Designing a nanobody against a GIY-YIG nuclease family protein

How can a binder grip a mostly helical surface where arginines and polar side chains surround a phenylalanine and a glycine-containing loop? Burying polar groups costs them their water, and new contacts must repay that cost. This site belongs to a GIY-YIG nuclease family protein from Gemmatimonadota. Every structure and binding outcome here comes from computational prediction, not measurement.

Target: MNKRELVRAYKESARPMGIFRVHNTANGRSLVGRSVDLPSILNRMRTQLKFGGHPNRELQREWNALGPDVFAFEVLDTLTPPDDSPGYDPADDLRTLEAMWMERLEPFDERGYHKRPASP

Starting nanobody: QVQLVEYGGGSVQAGGYLRLSCVASGSSISIMILGWYRQAPGKERELVASITSDRRTNYADSVKGRFTISRDNAKNTVYLQMNSLKPEDTAVYYCAALPDTLPEGVYWGQGTQVTVSS

Predicted structure:
Amino acid sequence: MNKRELVRAYKESARPMGIFRVHNTANGRSLVGRSVDLPSILNRMRTQLKFGGHPNRELQREWNALGPDVFAFEVLDTLTPPDDSPGYDPADDLRTLEAMWMERLEPFDERGYHKRPASP
Amino acid sequence: QVQLVEYGGGSVQAGGYLRLSCVASGSSISIMILGWYRQAPGKERELVASITSDRRTNYADSVKGRFTISRDNAKNTVYLQMNSLKPEDTAVYYCAALPDTLPEGVYWGQGTQVTVSS
Repeated sequence: MNKRELVRAYKESARPMGIFRVHNTANGRSLVGRSVDLPSILNRMRTQLKFGGHPNRELQREWNALGPDVFAFEVLDTLTPPDDSPGYDPADDLRTLEAMWMERLEPFDERGYHKRPASP
Repeated sequence: QVQLVEYGGGSVQAGGYLRLSCVASGSSISIMILGWYRQAPGKERELVASITSDRRTNYADSVKGRFTISRDNAKNTVYLQMNSLKPEDTAVYYCAALPDTLPEGVYWGQGTQVTVSS
């Protein structure tokens, strides 16, 4: 396959979307999120942490203290668009999927880097 | 499409000071994470300092208390004030910028030489 054909195939491929996790394997804490482009978001989070500028300050602090080797960058779940999907907007489905994983993992306090929702 | 150009490198005696600047063009730095890296001969490039768009800073342990990173978004410029320089600080210093947009990676400057004589 020549270079022109490889570039065309890449541009036409769908990128996986779904739910990701940054997992501190030293203490079990997780940061969970959703993305329409899982490879890109995981690469960006790793780069932000290496730069010292990740928006989650506690995750950044622990990355600095423990080093990169204890952190795993994982795909938890993927979202496949419906078969006939012209104009499909994954936003609501991704939010629902993320909510299910947040409930399952409860990544707050000693279990993760998310703020517990405020009481009513 | 971001171009970064470093200024301010040179030779100084141990205990001296230098101020590096990095001027960006092509895009505003206002939403970017900015940093300074350095590379001594035969060593890997290492982070020296970084500063976020909301001005949180991070420093390598070897430079804490001696170096200060700052940014001037109006001038599209990031600075590194280097005080109490040691021979171990001798390296090529590189400006780096991480845009807020996916899938963009890190943009690098060409580097500027800093030499600290004992």

Numbering is sequential along each chain, not by an antibody scheme. Mutations are always in the binder, and each design is built from, and compared with, the best design so far.

Design 1. Q: The starting nanobody has no reliable placement on the target. What follows from Ile33 to Val, Arg56 to Trp and Glu104 to Phe, one in each CDR loop? A: The predicted effect is positive, and all three are kept. Val33 meets target Phe51 and Gly53, Trp56 lies against target Arg57, Gln60 and Arg61, and Phe104 against target Arg44 and Thr47. Aromatic rings plausibly suit the arginines' flat ends and hydrocarbon stems, though credit is shared.

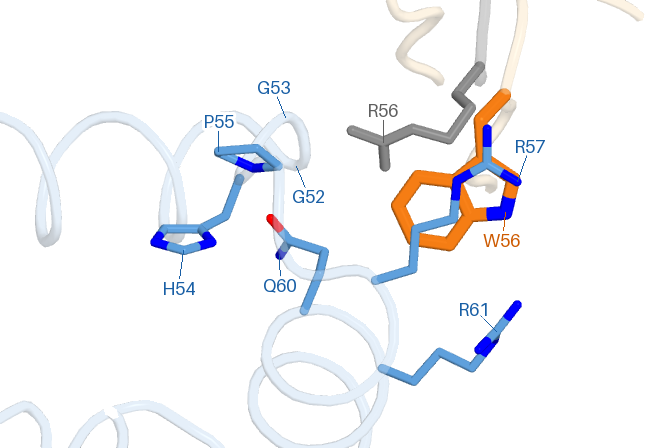
Arg56 to Trp near target Arg57, Gln60 and Arg61, with the old side chain gray, the new orange and the target blue. Throughout, dashed lines are the polar contacts of just the one model drawn; the description keeps to bonds found in a majority of the models.

Design 2. Q: Leu34 and Gly35 graze target Phe51, and CDR2's Ser50 hydrogen-bonds to the target's Gly52 backbone. How do Leu34 to Ile, Gly35 to Pro and Ser50 to Gly fare? A: The predicted loss is large, leaving no dependable pose. Glycine lacks the hydroxyl, and proline may distort the strand.

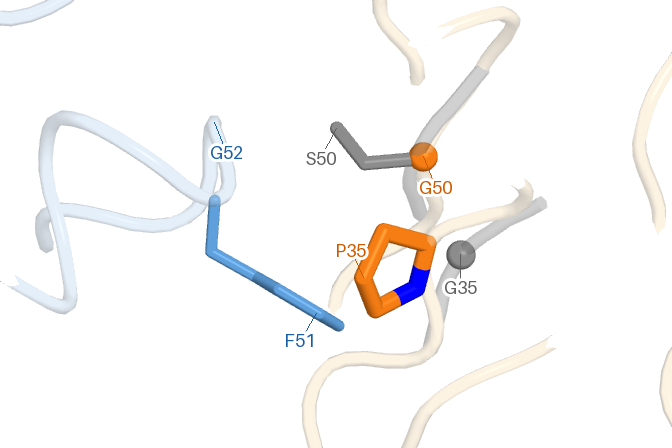
Ser50 to Gly and Gly35 to Pro, overlaid on the earlier pose by target Phe51 and Gly52.

Design 3. Q: Ser28 has no lasting contact, Val33 touches target Phe51 and Gly53, and Trp56 covers target Arg57, Gln60 and Arg61. What about Ser28 to Thr, Val33 to Ile and Trp56 to Arg? A: This ranks far lower, and its placement is uncertain. Arginine may be repelled by the target's own arginines.

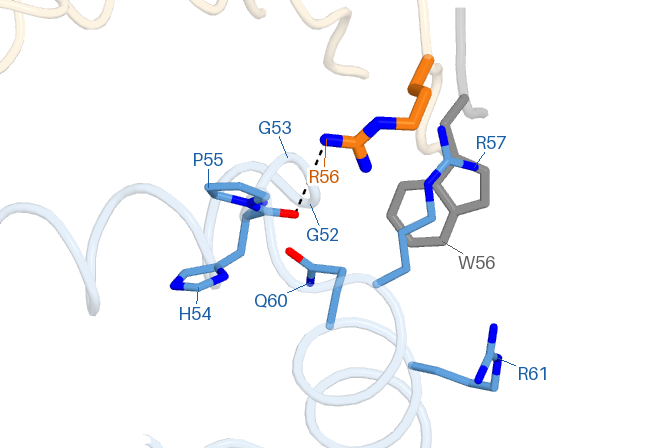
Trp56 to Arg near target Arg57, Gln60 and Arg61.

Design 4. Q: Gly35 skims target Phe51, and CDR2's Asp54 forms a salt bridge with target Arg57. What do Gly35 to Ala and Asp54 to His do? A: The modelled interaction gets much weaker, with no trustworthy pose. Histidine cannot supply the negative charge, and alanine may crowd Phe51.

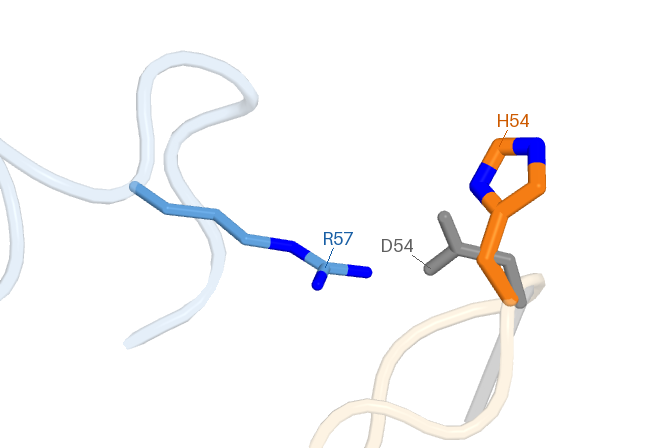
Asp54 to His, overlaid on the earlier pose by target Arg57.

Design 5. Q: Leu34 brushes target Phe51 and Ala96 rests against it, Ser50 bonds to the target's Gly52 backbone, and Phe104 contacts target Arg44 and Thr47. What comes of Leu34 to Lys, Ser50 to Asn, Ala96 to Val and Phe104 to Asn? A: The set is predicted to be strongly deleterious, and the pose becomes unreliable. Crowding around Phe51 and losing a ring are both possible causes.

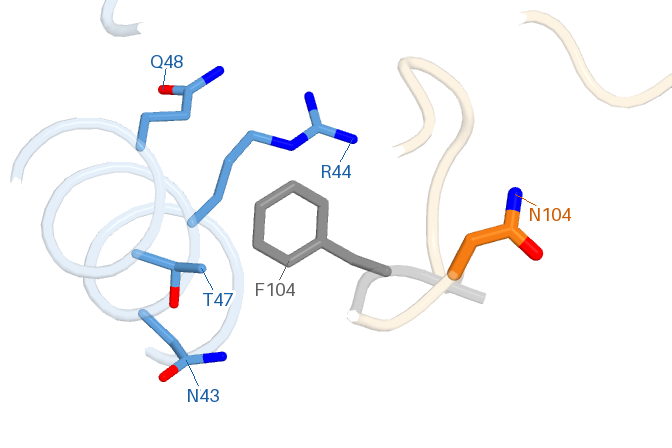
Phe104 to Asn, overlaid on the earlier pose by target Arg44 and Thr47.

Design 6. Q: Val33 meets target Phe51 and Gly53, Trp56 and Phe104 lie against target arginines, and Arg55 lacks a steady partner. How do Val33 to Ile, Arg55 to Gly, Trp56 to Arg and Phe104 to Glu compare? A: They rank far lower, without a credible pose. Undoing design 1 probably removes the packing that anchored the binder.

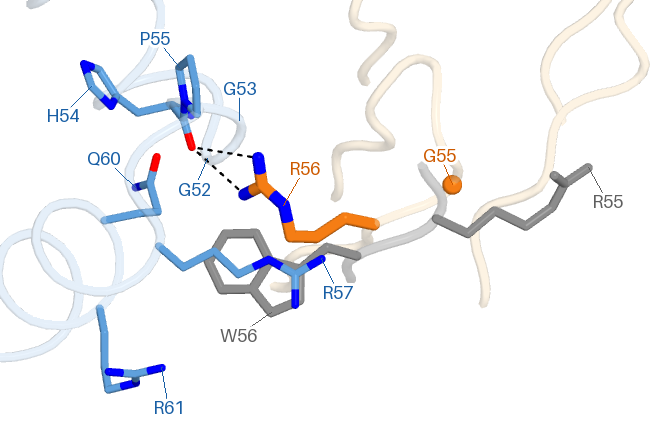
Trp56 to Arg and Arg55 to Gly near target Arg57, Gln60 and Arg61.

Design 7. Q: In CDR3, Leu102 has no steady contact and Val106 touches target Phe51. What happens with Leu102 to Ser and Val106 to Ile? A: A predicted gain makes this the best design so far. Ile106 lies against target Thr47, while Ser102 stays free. The longer side chain may fill space better, or serine may better suit an exposed position.

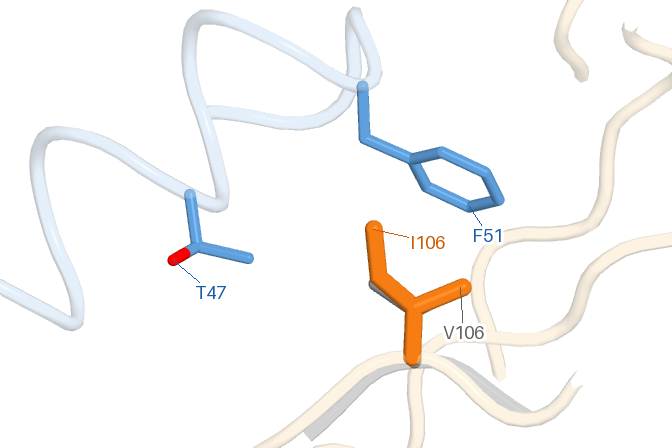
Val106 to Ile near target Thr47 and Phe51.

Design 8. Q: Val33 still touches target Phe51 and Gly53, and Trp56 and Phe104 the target arginines. What do Val33 to Ile, Trp56 to Arg and Phe104 to Glu do now? A: The modelled interaction gets weaker. Ile33 keeps valine's partners, but Glu104 finds none. Arg56 bonds to the target's His54 backbone, yet lies against like-charged target Arg57 and no longer reaches Gln60 or Arg61. Binder Asn58 loses its hydrogen bond to target Gly52. Extra CDR2 packing on the target loop apparently cannot compensate.

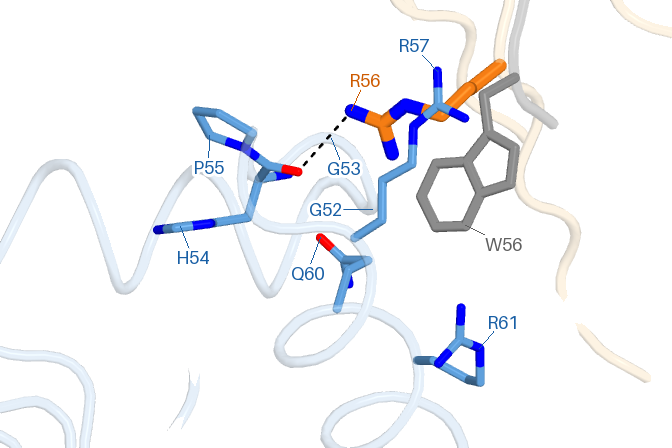
Trp56 to Arg near target His54 and Arg57.

Design 9. Q: Neither Arg55 nor Ser102 holds a steady target contact. What is the effect of Arg55 to Gly and Ser102 to Pro? A: It is predicted to be negative. Neither new residue engages the target, while binder Ser50 gains packing against target Phe51 and binder Phe104 leaves target Thr47. Glycine may loosen CDR2, but the contacts give no clear explanation.

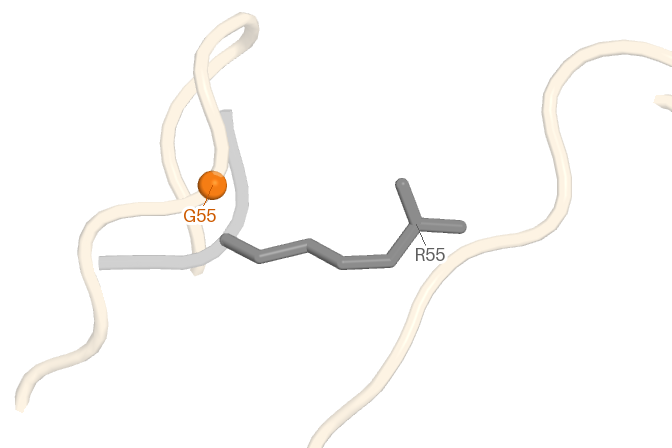
Arg55 to Gly, with no target residue near enough to draw.

Design 10. Q: CDR1's Leu34 and Gly35 lightly touch target Phe51. How do Leu34 to Phe and Gly35 to Asp rank? A: Far lower, with no settled pose. Aspartate may bury a charge beside the ring. Every replacement tried at Gly35 adds bulk and accompanies a predicted loss, suggesting limited room, though none is tested alone.

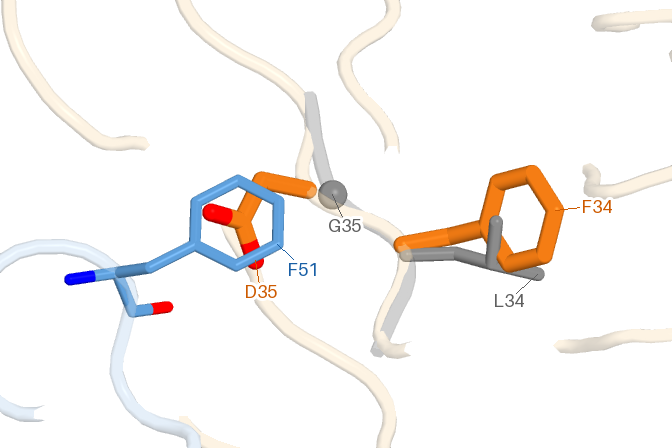
Gly35 to Asp and Leu34 to Phe, overlaid on the earlier pose by target Phe51.

Design 11. Q: Trp56 spans target Arg57, Gln60 and Arg61, while Thr101 and Ser102 lack lasting contacts. What follows from Trp56 to Arg, Thr101 to Pro and Ser102 to Pro? A: A large predicted loss, and an uncertain placement. Losing tryptophan is again a suspect, although adjacent prolines could also reshape CDR3.

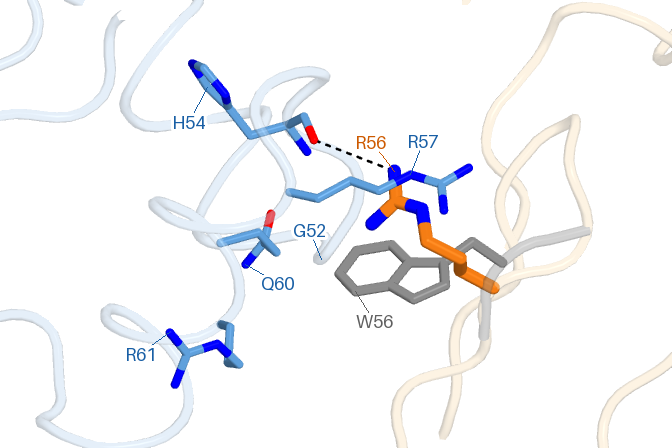
Trp56 to Arg near target Arg57, Gln60 and Arg61.

Design 12. Q: Val33 contacts target Phe51 and Gly53, and Trp56 target Arg57, Gln60 and Arg61. What about just Val33 to Ile and Trp56 to Arg? A: The pair is predicted to be highly deleterious. Ile33 adds target Gln48, Arg56 again bonds to the target's His54 backbone beside Arg57, and binder Phe104 leaves target Arg44 and Thr47. Repulsion and lost ring packing are likely reasons. The contacts do not explain why design 8, which also removes Phe104, suffers less.

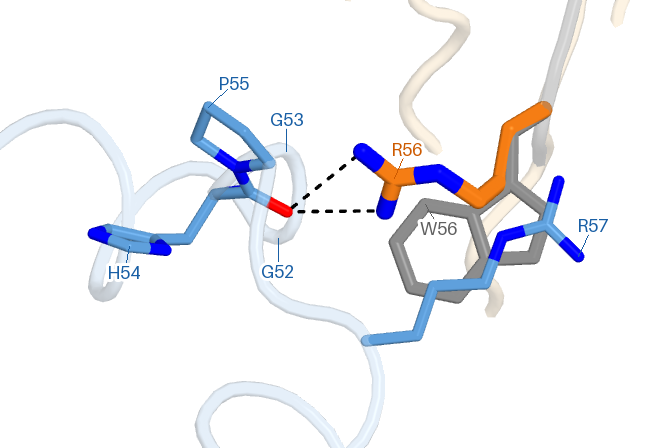
Trp56 to Arg near target His54 and Arg57, with the old binder overlaid on the new pose.

Design 13. Q: Asn58 hydrogen-bonds to target Asn64 and the Gly52 backbone, Leu98 nestles against target Thr47, Gln48 and Phe51, and Ile106 meets Thr47. How do Asn58 to Gly, Leu98 to Ala and Ile106 to Leu fare? A: The predicted effect is strongly negative, and no reliable pose remains. The smaller residues probably sacrifice both hydrogen bonding and nonpolar packing.

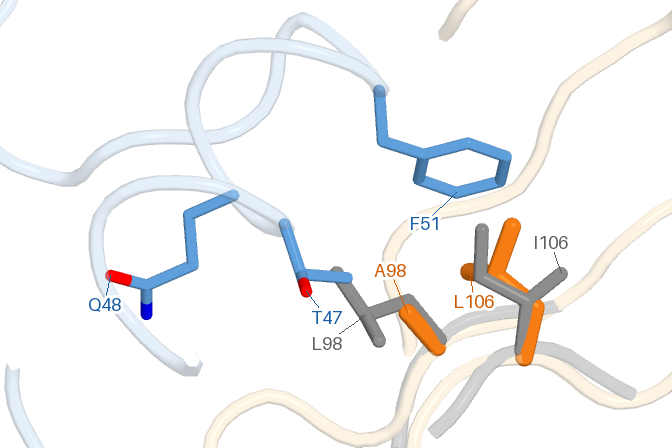
Leu98 to Ala and Ile106 to Leu, overlaid on the earlier pose by target Thr47, Gln48 and Phe51.

Design 14. Q: Thr52 grazes target Gly52, Gly53 and Arg57, and Leu98 contacts target Thr47, Gln48 and Phe51. What do Thr52 to Gly and Leu98 to Arg do? A: The modelled interaction weakens greatly, leaving the pose in doubt. A long, charged side chain probably fits leucine's niche poorly.

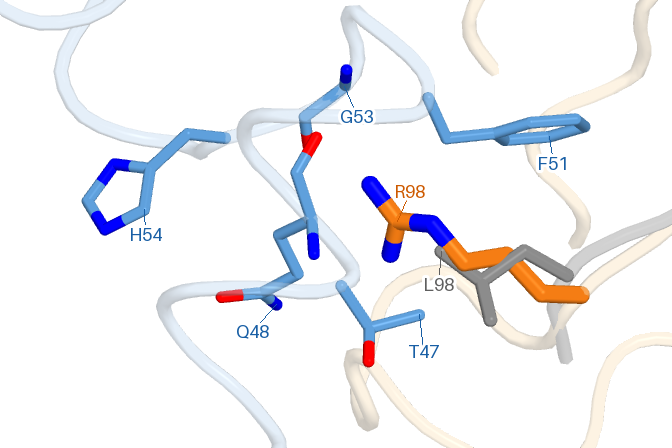
Leu98 to Arg, overlaid on the earlier pose by target Thr47, Gln48 and Phe51.

Design 15. Q: Ser50 now bonds to the target's Phe51 backbone, and Phe104 rests on target Arg44 and Thr47. What comes of Ser50 to Gly and Phe104 to Lys? A: The design ranks much lower and cannot be placed reliably. The hydroxyl and ring both go, and lysine may repel Arg44.

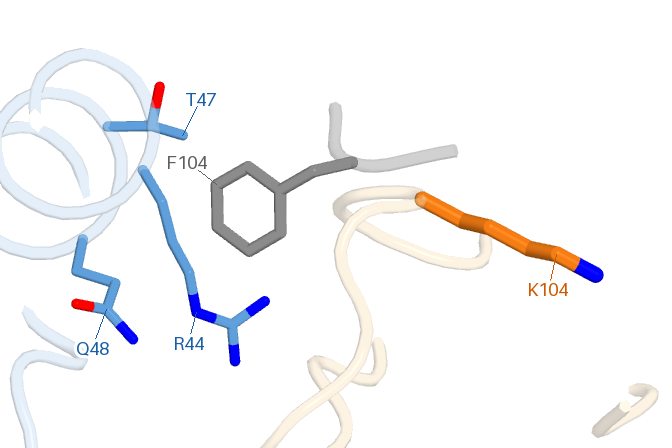
Phe104 to Lys near target Arg44, Thr47 and Gln48.

Design 16. Q: Leu98 touches target Thr47, Gln48 and Phe51, Asp100 makes a backbone hydrogen bond with target Arg44, and Phe104 meets Arg44 and Thr47. What about Leu98 to Lys, Asp100 to Ala and Phe104 to Leu? A: The predicted loss is large, with no convincing pose. Adding positive charge and removing an acid probably suit this basic surface badly, so leucine at 104 cannot be judged separately.

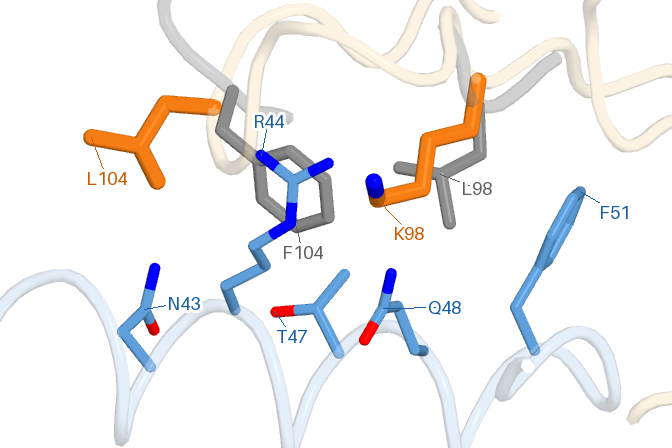
Leu98 to Lys and Phe104 to Leu, overlaid on the earlier pose by target Arg44, Thr47 and Phe51.

Design 17. Q: Ile31, Pro99, Thr101 and Ser102 all lack steady target contacts. How do Ile31 to Asp, Pro99 to Ser, Thr101 to Gly and Ser102 to Pro fare? A: They are predicted to be beneficial and are kept. None gains a steady contact, though binder Ser50 gains packing against target Phe51 and binder Leu98 leaves target Thr47. The contacts do not explain the gain, which may reflect loop shape or added negative charge.

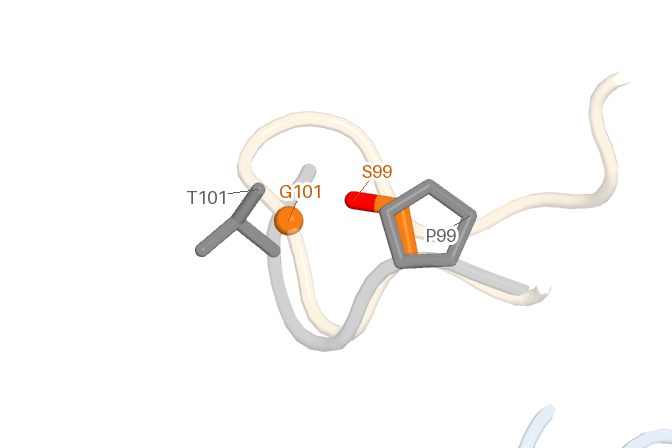
Thr101 to Gly and Pro99 to Ser, with no target residue near enough to draw.

The best design overall is design 17, which also carries design 1's mutations and Ile106. It ranks far higher than the start, with a confidently predicted interface.

Final nanobody: QVQLVEYGGGSVQAGGYLRLSCVASGSSISDMVLGWYRQAPGKERELVASITSDRWTNYADSVKGRFTISRDNAKNTVYLQMNSLKPEDTAVYYCAALSDGPPFGIYWGQGTQVTVSS

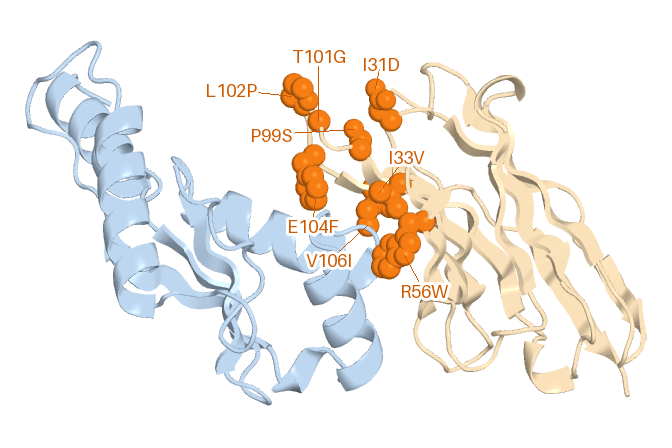
The final complex, with the target pale blue, the binder pale orange and side chains that differ from the start as orange spheres.

The predictions favor enclosing target Phe51 with binder Val33, Ala96, Leu98, Ile106 and the framework's Tyr37 and Leu47, while keeping position 35 small. They favor aromatic rings against the target's arginines: Trp56 at Arg57 and Arg61, and Phe104 at Arg44. Acids complement these, with binder Asp54 forming a salt bridge to target Arg57 and binder Asp100 to target Arg44. Binder Ser50 and Asn58 supply hydrogen bonds to the target backbone at Phe51 and Gly52, and Asn58 also bonds to target Asn64.

The predictions disfavor positive charge at binder positions 56, 98 and 104, bulk or charge at 35, and removal of those polar partners. Since every design changes several residues together, these preferences remain inferences.